# A nanobody against a HicB family antitoxin

The target is the type II toxin-antitoxin system HicB family antitoxin from Schaedlerella arabinosiphila.

Target sequence: MDAKYEVVIWWSKEDDCYLAEVPELPGCIADGESLPEVAAAIEEEIKLWIDVNKKRGIVIPEPKGRLMYA

Starting nanobody, numbered sequentially along the chain: QVQLVESGGGLVQAGGSLRLSCAASGSISNINSMGWYRQAPGKQRELVAAILGGGDTYYADSVKGRFTISRDNAKNTVYLQMNSLKPGDTAVYYCNLKLRTGYRTLKYWGQGTQVTVSS

Modelled complex:
């Protein structure tokens, strides 16, 4: 599965870790202690999100490239 | 403290079956997922199958139709039934438990159990 969604990664002081989210896939989130770790984690979460939502009959959004988000 | 104990690995001929078990003990709440990863020599660890907290199951494409994951909620035990095994399934299989605490995911791993499929 070549999922090419925008991923937003930031350091969270509150959680003392990196957090990641996929804006186009609501609820698709991950955390990690380092950038490589969180990047691998969110990639796995995307696969799970897509598989579960397809089984539930939910239309999977098409990736739109870079999102204009403030 | 959470502990995971795997069992059921071994040597089997191609076409055969094995059933892996993983029992979780300790303080377990807010299960995000329980499942199995595998790692063959020289390769990265990969997710094989998982049961999510809501009951949905996931299978890697390479094992769909051959492997079945199930869970006994009363015992916090997950099982992986592996049928129609192929030499490419040879790996160390690791049980994994992910617990959600806020936005963090606490990850626990078993010691690994060797599965060897001979041709």
């Amino acid at each position: 599965m070549d999922a090419k969604y925008e991923v937003v990664i930031w350091w969270s002081k509150e959680d003392d870790c990196y957090l990641a989210e996929v804006p186009e896939l609501p609820g698709c989130i991950a955390d990690g202690e380092s950038l490589p770790e969180v990047a691998a984690a969110i990639e796995e979460e995307i696969k799970l999100w897509i598989d579960v939502n397809k089984k539930r009959g939910i239309v999977i959004p098409e990736p739109k490239g870079r999102l204009m988000y403030a | 403290q959470v502990q995971l104990v795997e069992s059921g690995g071994g040597l089997v001929q191609a076409g055969g079956s094995l059933r892996l078990s993983c029992a979780a003990s300790g303080s377990i709440s807010n299960i995000n997922s329980m499942g199995w990863y595998r790692q063959a020599p020289g390769k990265q660890r990969e997710l094989v199958a998982a049961i999510l907290g809501g009951g949905d199951t996931y299978y890697a494409d390479s094992v769909k139709g051959r492997f079945t994951i199930s869970r006994d909620n009363a015992k916090n035990t997950v099982y992986l039934q592996m049928n129609s095994l192929k030499p490419g399934d040879t790996a160390v299989y690791y049980c994994n438990l992910k617990l959600r605490t806020g936005y963090r995911t606490l990850k626990y791993w078993g010691q690994g159990t060797q599965v060897t499929v001979s041709s």

Structures and outcomes alike come from computational prediction, with nothing measured in the laboratory.

## 1. Arg104→Phe

The first step makes the substitution Arg104→Phe in CDR3 of the starting design, the initial template, and predicted binding is reduced. Arg104 forms salt bridges with the target's Asp31 and Glu33, hydrogen-bonds to the backbone of Asp15, and lies against Asp15, Cys17 and Asp31. Phenylalanine offers bulk without charge or a side-chain donor, probably a poor match for this acidic patch. The variant has no reliable pose, and the template stays.

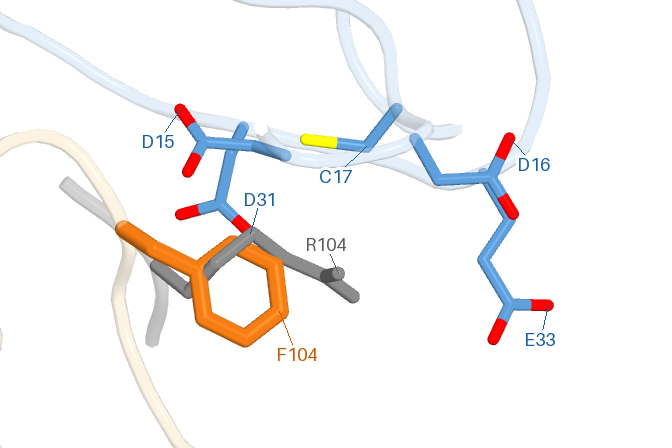
Arg104→Phe beside target Asp15, Cys17, Asp31 and Glu33, with the old side chain gray, the new one orange and target residues blue. Here and below, any dashes link polar atoms that lie close in one sampled model; the text counts only contacts that most of the models share.

## 2. Asp56→Glu, Tyr58→Gln, Lys98→Leu

With Asp56→Glu and Tyr58→Gln in CDR2 and Lys98→Leu in CDR3, predicted binding is greatly reduced. All three original residues meet helical parts of the target: Asp56 pairs with its Arg56 and touches Val52, Tyr58 rests on Leu48 and Asp51, and Lys98 pairs with Glu44. The substitutions lengthen an acid, remove a ring and delete a positive charge. Any could be responsible, and no dependable pose emerges to distinguish them. None is kept.

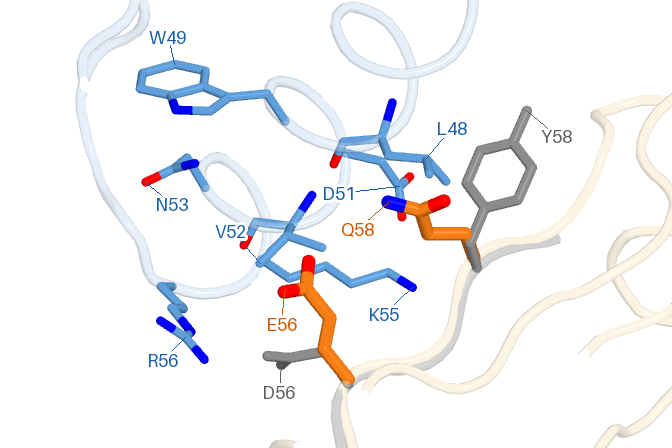
Tyr58→Gln and Asp56→Glu overlaid on the template's pose, near target Leu48, Asp51, Val52 and Arg56.

## 3. Asp56→Trp, Tyr58→Gln, Arg104→Phe

Combining Asp56→Trp, Tyr58→Gln and Arg104→Phe sharply reduces predicted binding. The variant, whose placement is uncertain, lacks the charges that paired with the target's Arg56, Asp31 and Glu33, as well as the ring that covered Leu48. The loss exceeds that from Phe104 alone, suggesting that the CDR2 substitutions add a cost. The template is retained.

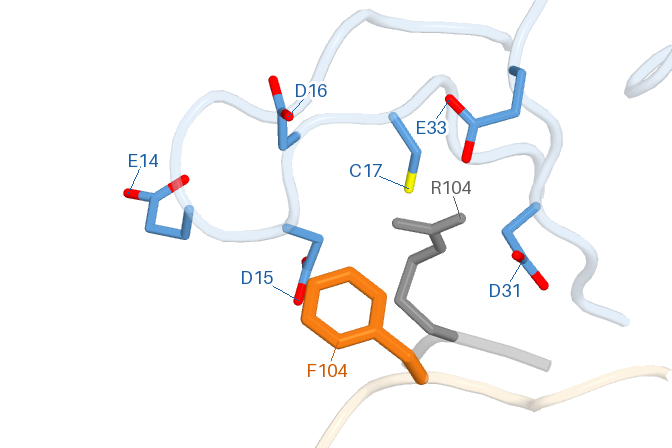
Arg104→Phe overlaid on the template's pose, near target Asp15, Asp31 and Glu33.

## 4. Asp56→Gln, Tyr58→Val, Tyr103→His

Predicted binding is reduced when Asp56→Gln, Tyr58→Val and Tyr103→His are made together. Glutamine cannot form a salt bridge with the target's Arg56, and valine has less reach toward Leu48 and Asp51. Histidine puts a smaller ring where CDR3's Tyr103 lay against target Asp15 and Leu19. With no trustworthy pose, these remain possible causes, and all three substitutions are dropped.

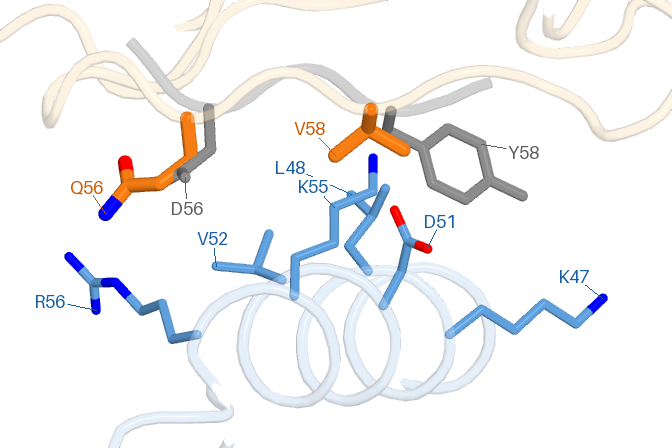
Tyr58→Val and Asp56→Gln near target Leu48, Asp51, Val52 and Arg56.

## 5. Arg104→Asn

On its own, Arg104→Asn greatly reduces predicted binding and is discarded. Asparagine can donate hydrogen bonds, but it is short and neutral, whereas arginine reaches from the target's Asp15 backbone to Asp31 and Glu33. No firm pose is found. Taken with step 1, this suggests that neither polarity nor bulk can replace a long, positive side chain here.

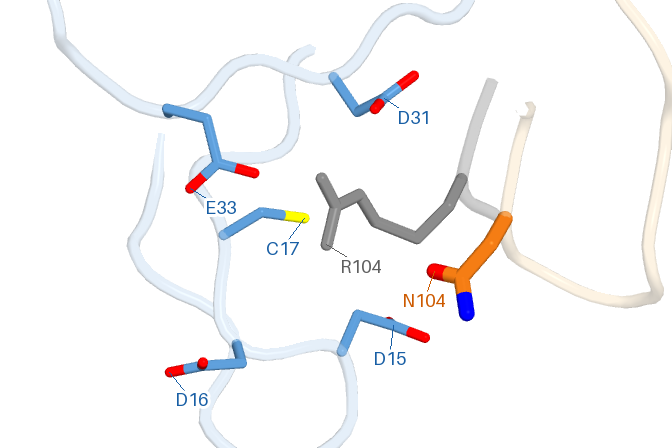
Arg104→Asn overlaid on the template's pose, near target Asp15, Cys17, Asp31 and Glu33.

## 6. Tyr58→His, Tyr103→Thr, Arg104→Lys

After Tyr58→His, Tyr103→Thr and Arg104→Lys, predicted binding is essentially unchanged. His58 still rests on the target's Leu48 and Asp51, and adds a hydrogen bond to Asp51. Thr103 trades packing against Asp15 and Leu19 for a hydrogen bond to Asp15. Lys104 preserves arginine's packing and its bond to the Asp15 backbone, but not the salt bridges; the nanobody's Arg100 now pairs with Asp31.

Gains and losses may cancel, so no single substitution can be called neutral. The template stays as it is.

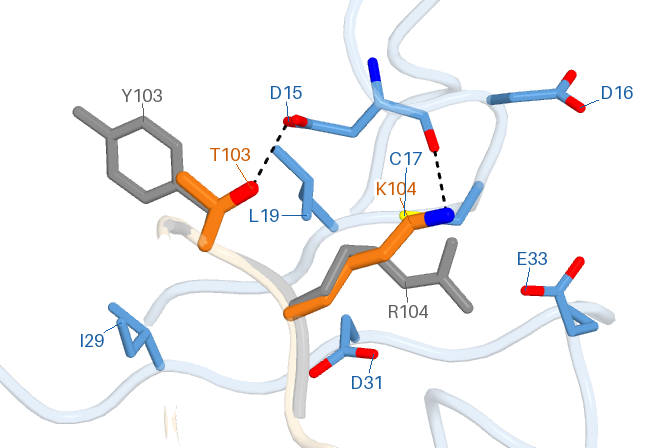
Arg104→Lys and Tyr103→Thr near target Asp15, Leu19, Asp31 and Glu33.

## 7. Tyr58→Leu

The single substitution Tyr58→Leu reduces predicted binding. Tyrosine lies across the target's Leu48 and Asp51, one nonpolar and one charged. Leucine might suit the first, but has neither a flat face nor a polar group, and the variant cannot be placed with confidence. Since histidine kept both contacts in step 6, a ring with some polarity seems to fit best. Tyr58 remains.

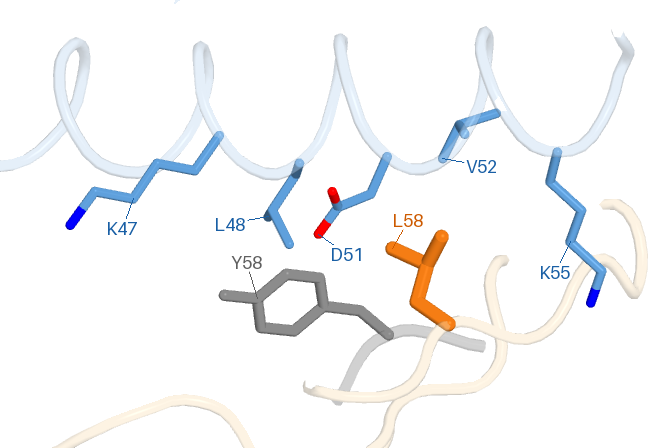
Tyr58→Leu near target Leu48 and Asp51.

## 8. Asn32→Val, Leu52→Asn, Arg104→Glu

This step joins Asn32→Val in CDR1, Leu52→Asn in CDR2 and Arg104→Glu, and predicted binding is heavily reduced. Asn32 and Leu52 only graze the target, at Glu45 and Val52 respectively. Glu104 would bring a negative charge among the target's Asp15, Asp31 and Glu33. Repulsion there is the likeliest explanation, although the substitution is not isolated and the pose is unresolved. Nothing carries forward.

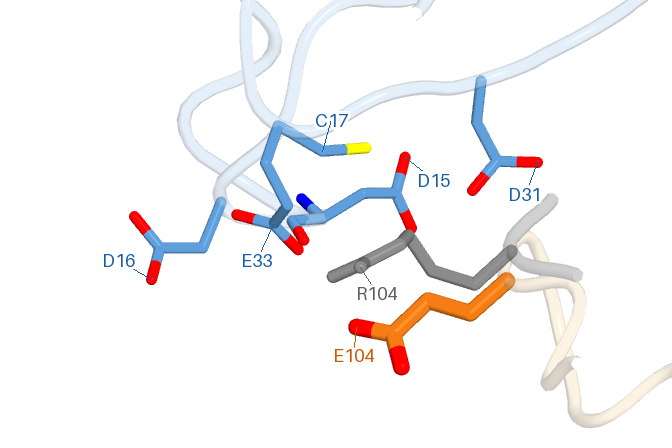
Arg104→Glu overlaid on the template's pose, near target Asp15, Asp31 and Glu33.

## 9. Gly53→Ser, Tyr103→Arg

Pairing Gly53→Ser in CDR2 with Tyr103→Arg improves predicted binding. Position 53 has no persistent target contact before or after. Arg103 keeps tyrosine's contact with the target's Leu19 and forms salt bridges with Glu14 and Asp15 in a neighboring loop. Arginine suits such a site because its hydrocarbon stem can pack while its tip meets the acids. This plausibly explains the gain, though Ser53 may contribute indirectly. Both enter the template.

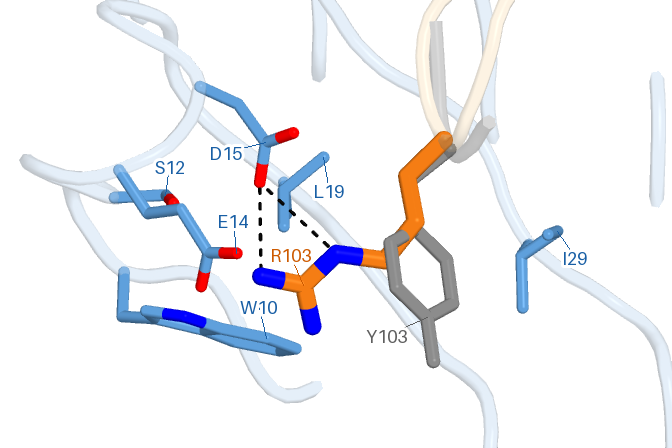
Tyr103→Arg near target Glu14, Asp15 and Leu19.

## 10. Ala50→Gly, Leu52→Pro, Arg104→Pro

A large reduction in predicted binding follows Ala50→Gly, Leu52→Pro and Arg104→Pro. Ala50 has no lasting target contact and Leu52 only brushes the target's Val52, but glycine and proline could disturb the shape of CDR2. Pro104 constrains CDR3 and cannot pair with target Asp31 or Glu33. Lost charge and altered backbone cannot be separated in this variant, which has no credible pose and is set aside.

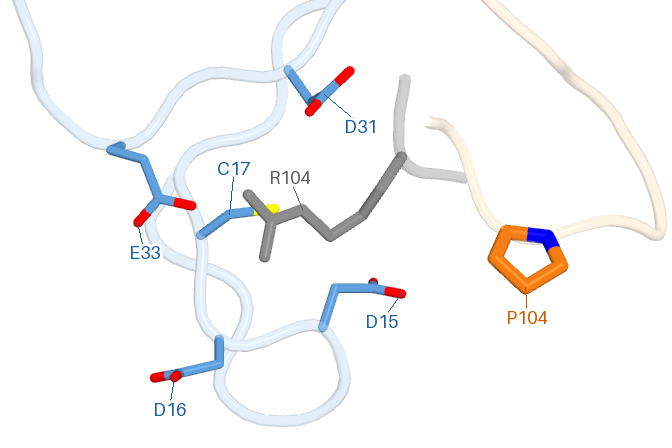
Arg104→Pro overlaid on the template's pose, near target Asp15, Asp31 and Glu33.

## 11. Thr57→Asp, Thr101→Arg, Thr105→Arg

Predicted binding is improved by Thr57→Asp in CDR2 together with Thr101→Arg and Thr105→Arg in CDR3. Asp57 retains the backbone hydrogen bond to the target's Lys55 and adds a salt bridge to it. Arg105 keeps its backbone bond to target Asp31 but loses threonine's side-chain bond, while position 101 still makes no steady contact. The nanobody's Arg103 also settles against Ile29.

The new charge pair and a more positive CDR3 facing an acidic surface may both help. All three substitutions join the template, with the credit undivided.

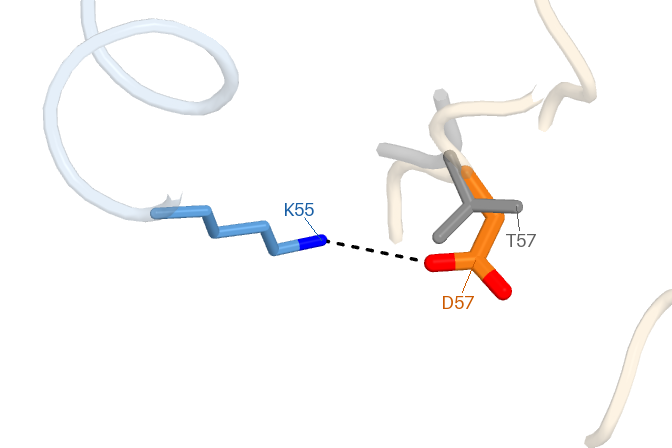
Thr57→Asp beside target Lys55.

## 12. Leu52→Ile, Asp56→Ser, Asp57→Glu

Three CDR2 substitutions, Leu52→Ile, Asp56→Ser and Asp57→Glu, leave predicted binding much reduced. Isoleucine reshapes a marginal contact with the target's Val52, serine removes the charge facing Arg56, and glutamate lengthens the side chain paired with Lys55. The pose becomes uncertain. Every variant that replaces Asp56 has fared worse, which hints at its importance, but each also carries other substitutions. The template is kept.

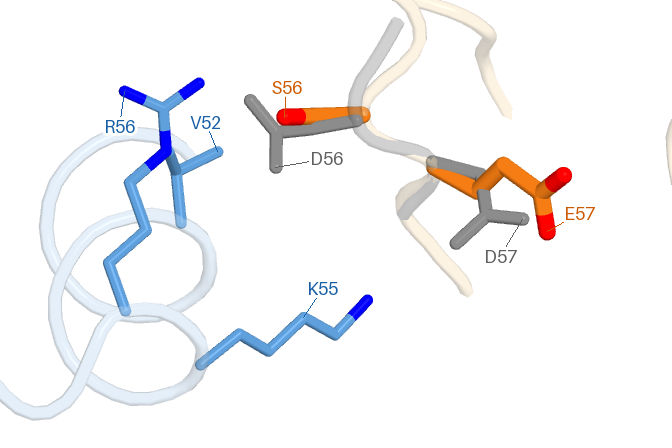
Asp56→Ser and Asp57→Glu overlaid on the template's pose, near target Val52, Lys55 and Arg56.

## 13. Lys107→Tyr

Lys107→Tyr in CDR3 greatly reduces predicted binding. The lysine makes only glancing contact with the target's Asp31 and Glu37, too little to explain so large an effect. Its charge may attract these acids from a distance, or the ring may fit poorly; without a reliable pose, neither idea can be checked. Lys107 stays.

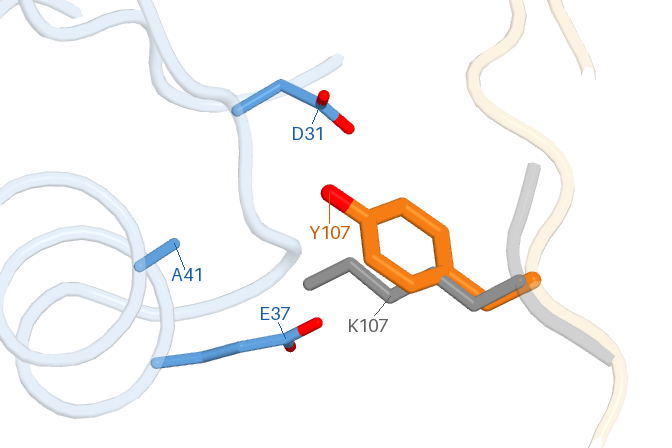
Lys107→Tyr overlaid on the template's pose, near target Asp31, Glu37 and Ala41.

## 14. Asn32→Asp

With Asn32→Asp in CDR1, predicted binding is improved. Neither side chain holds a steady target contact in this template, so direct contacts do not explain the gain. Elsewhere, the nanobody's Arg103 now packs against target Asp15, and Arg105 against Glu45. The new acid may help position the arginine-rich CDR3, though that is conjecture. Asp32 is carried into the template.

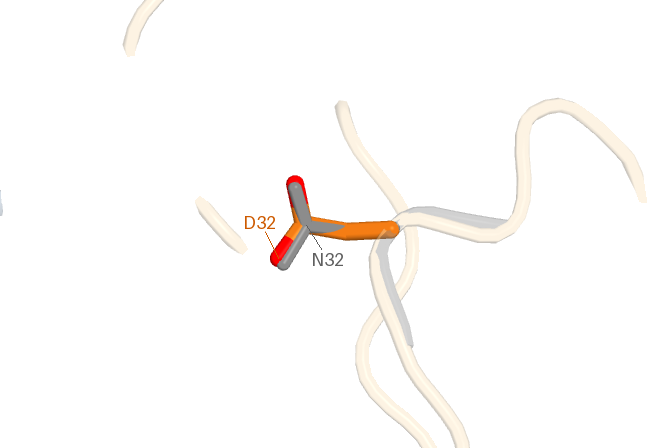
Asn32→Asp, with no target residue close enough to be drawn.

## 15. Arg105→Gly

Removing a side chain with Arg105→Gly strongly reduces predicted binding. In the current template, Arg105 hydrogen-bonds to the backbone of the target's Ile29 and both packs and forms a salt bridge with Glu45, linking a strand to a helix. Glycine keeps only the backbone bond to Asp31, and the nanobody's Arg103 loses its packing on Asp15. The side chain therefore appears to matter, although glycine's flexibility may add to the loss. Arg105 is retained.

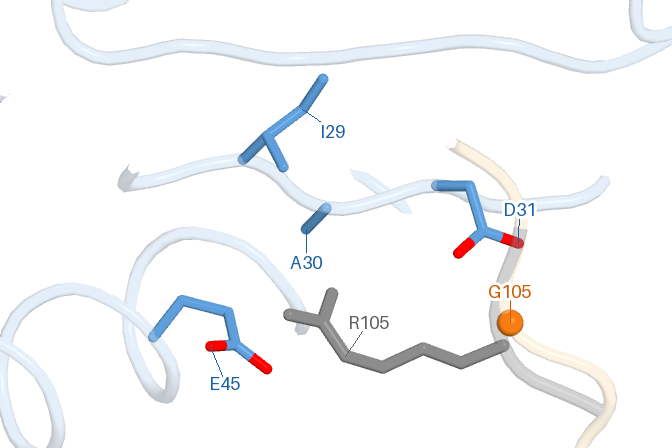
Arg105→Gly near target Ile29, Asp31 and Glu45.

## 16. Arg103→Thr

Arg103→Thr reduces predicted binding. Threonine touches and hydrogen-bonds to the target's Asp15, but gives up the salt bridges with Glu14 and Asp15 and the contact with Leu19. The nanobody's Arg104 and Arg105 also lose their packing against Asp15 and Glu45, respectively. Length and charge at position 103 thus seem to support the neighboring contacts too, and arginine stays.

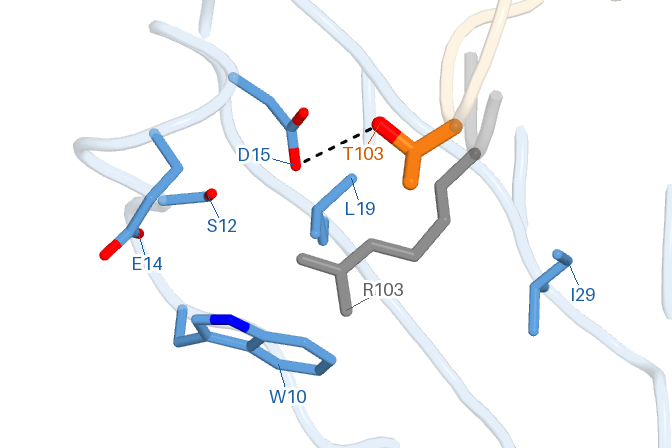
Arg103→Thr near target Glu14, Asp15 and Leu19.

## What the target asks of a binder

The best design overall is the template from step 14, carrying Asn32→Asp, Gly53→Ser, Thr57→Asp, Thr101→Arg, Tyr103→Arg and Thr105→Arg. Its predicted binding is greatly improved over the start, and its interface is modelled with moderate confidence.

Final sequence: QVQLVESGGGLVQAGGSLRLSCAASGSISNIDSMGWYRQAPGKQRELVAAILSGGDDYYADSVKGRFTISRDNAKNTVYLQMNSLKPGDTAVYYCNLKLRRGRRRLKYWGQGTQVTVSS

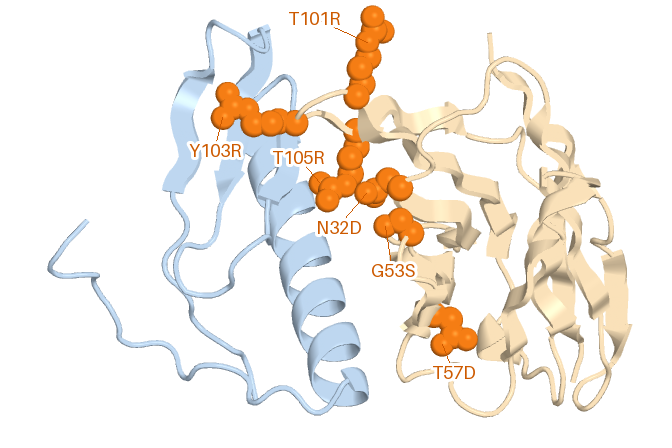
The whole final complex, with the target pale blue, the nanobody pale orange and side chains that differ from the start as orange spheres.

The predictions favor long, positive side chains in CDR3. Arg103 meets the target's Glu14, Asp15 and Leu19, Arg104 meets Asp31 and Glu33, and Arg105 reaches Glu45 and the Ile29 backbone. Single substitutions support each of these arginines, and Lys107 as well; lysine at 104 is tolerated in the one combination tried.

Along the target's helical surface, the favored CDR2 presents acids and a ring: Asp56 for target Arg56, Asp57 for Lys55, and Tyr58, or possibly histidine, over Leu48 and Asp51. The two acids are never tested individually. Target Glu44 is held by the nanobody's Lys98 and framework Tyr37 and Leu47, the last also touching Leu48. Away from direct contact, aspartate is preferred to asparagine at nanobody position 32.

The predictions argue against neutral or acidic residues at 104, short side chains in place of Arg103 or Arg105, an aliphatic residue at 58, and tyrosine at 107. Above all, they favor matching charge locally, with a basic CDR3 on the target's acidic patches and an acidic CDR2 beside its Lys55 and Arg56.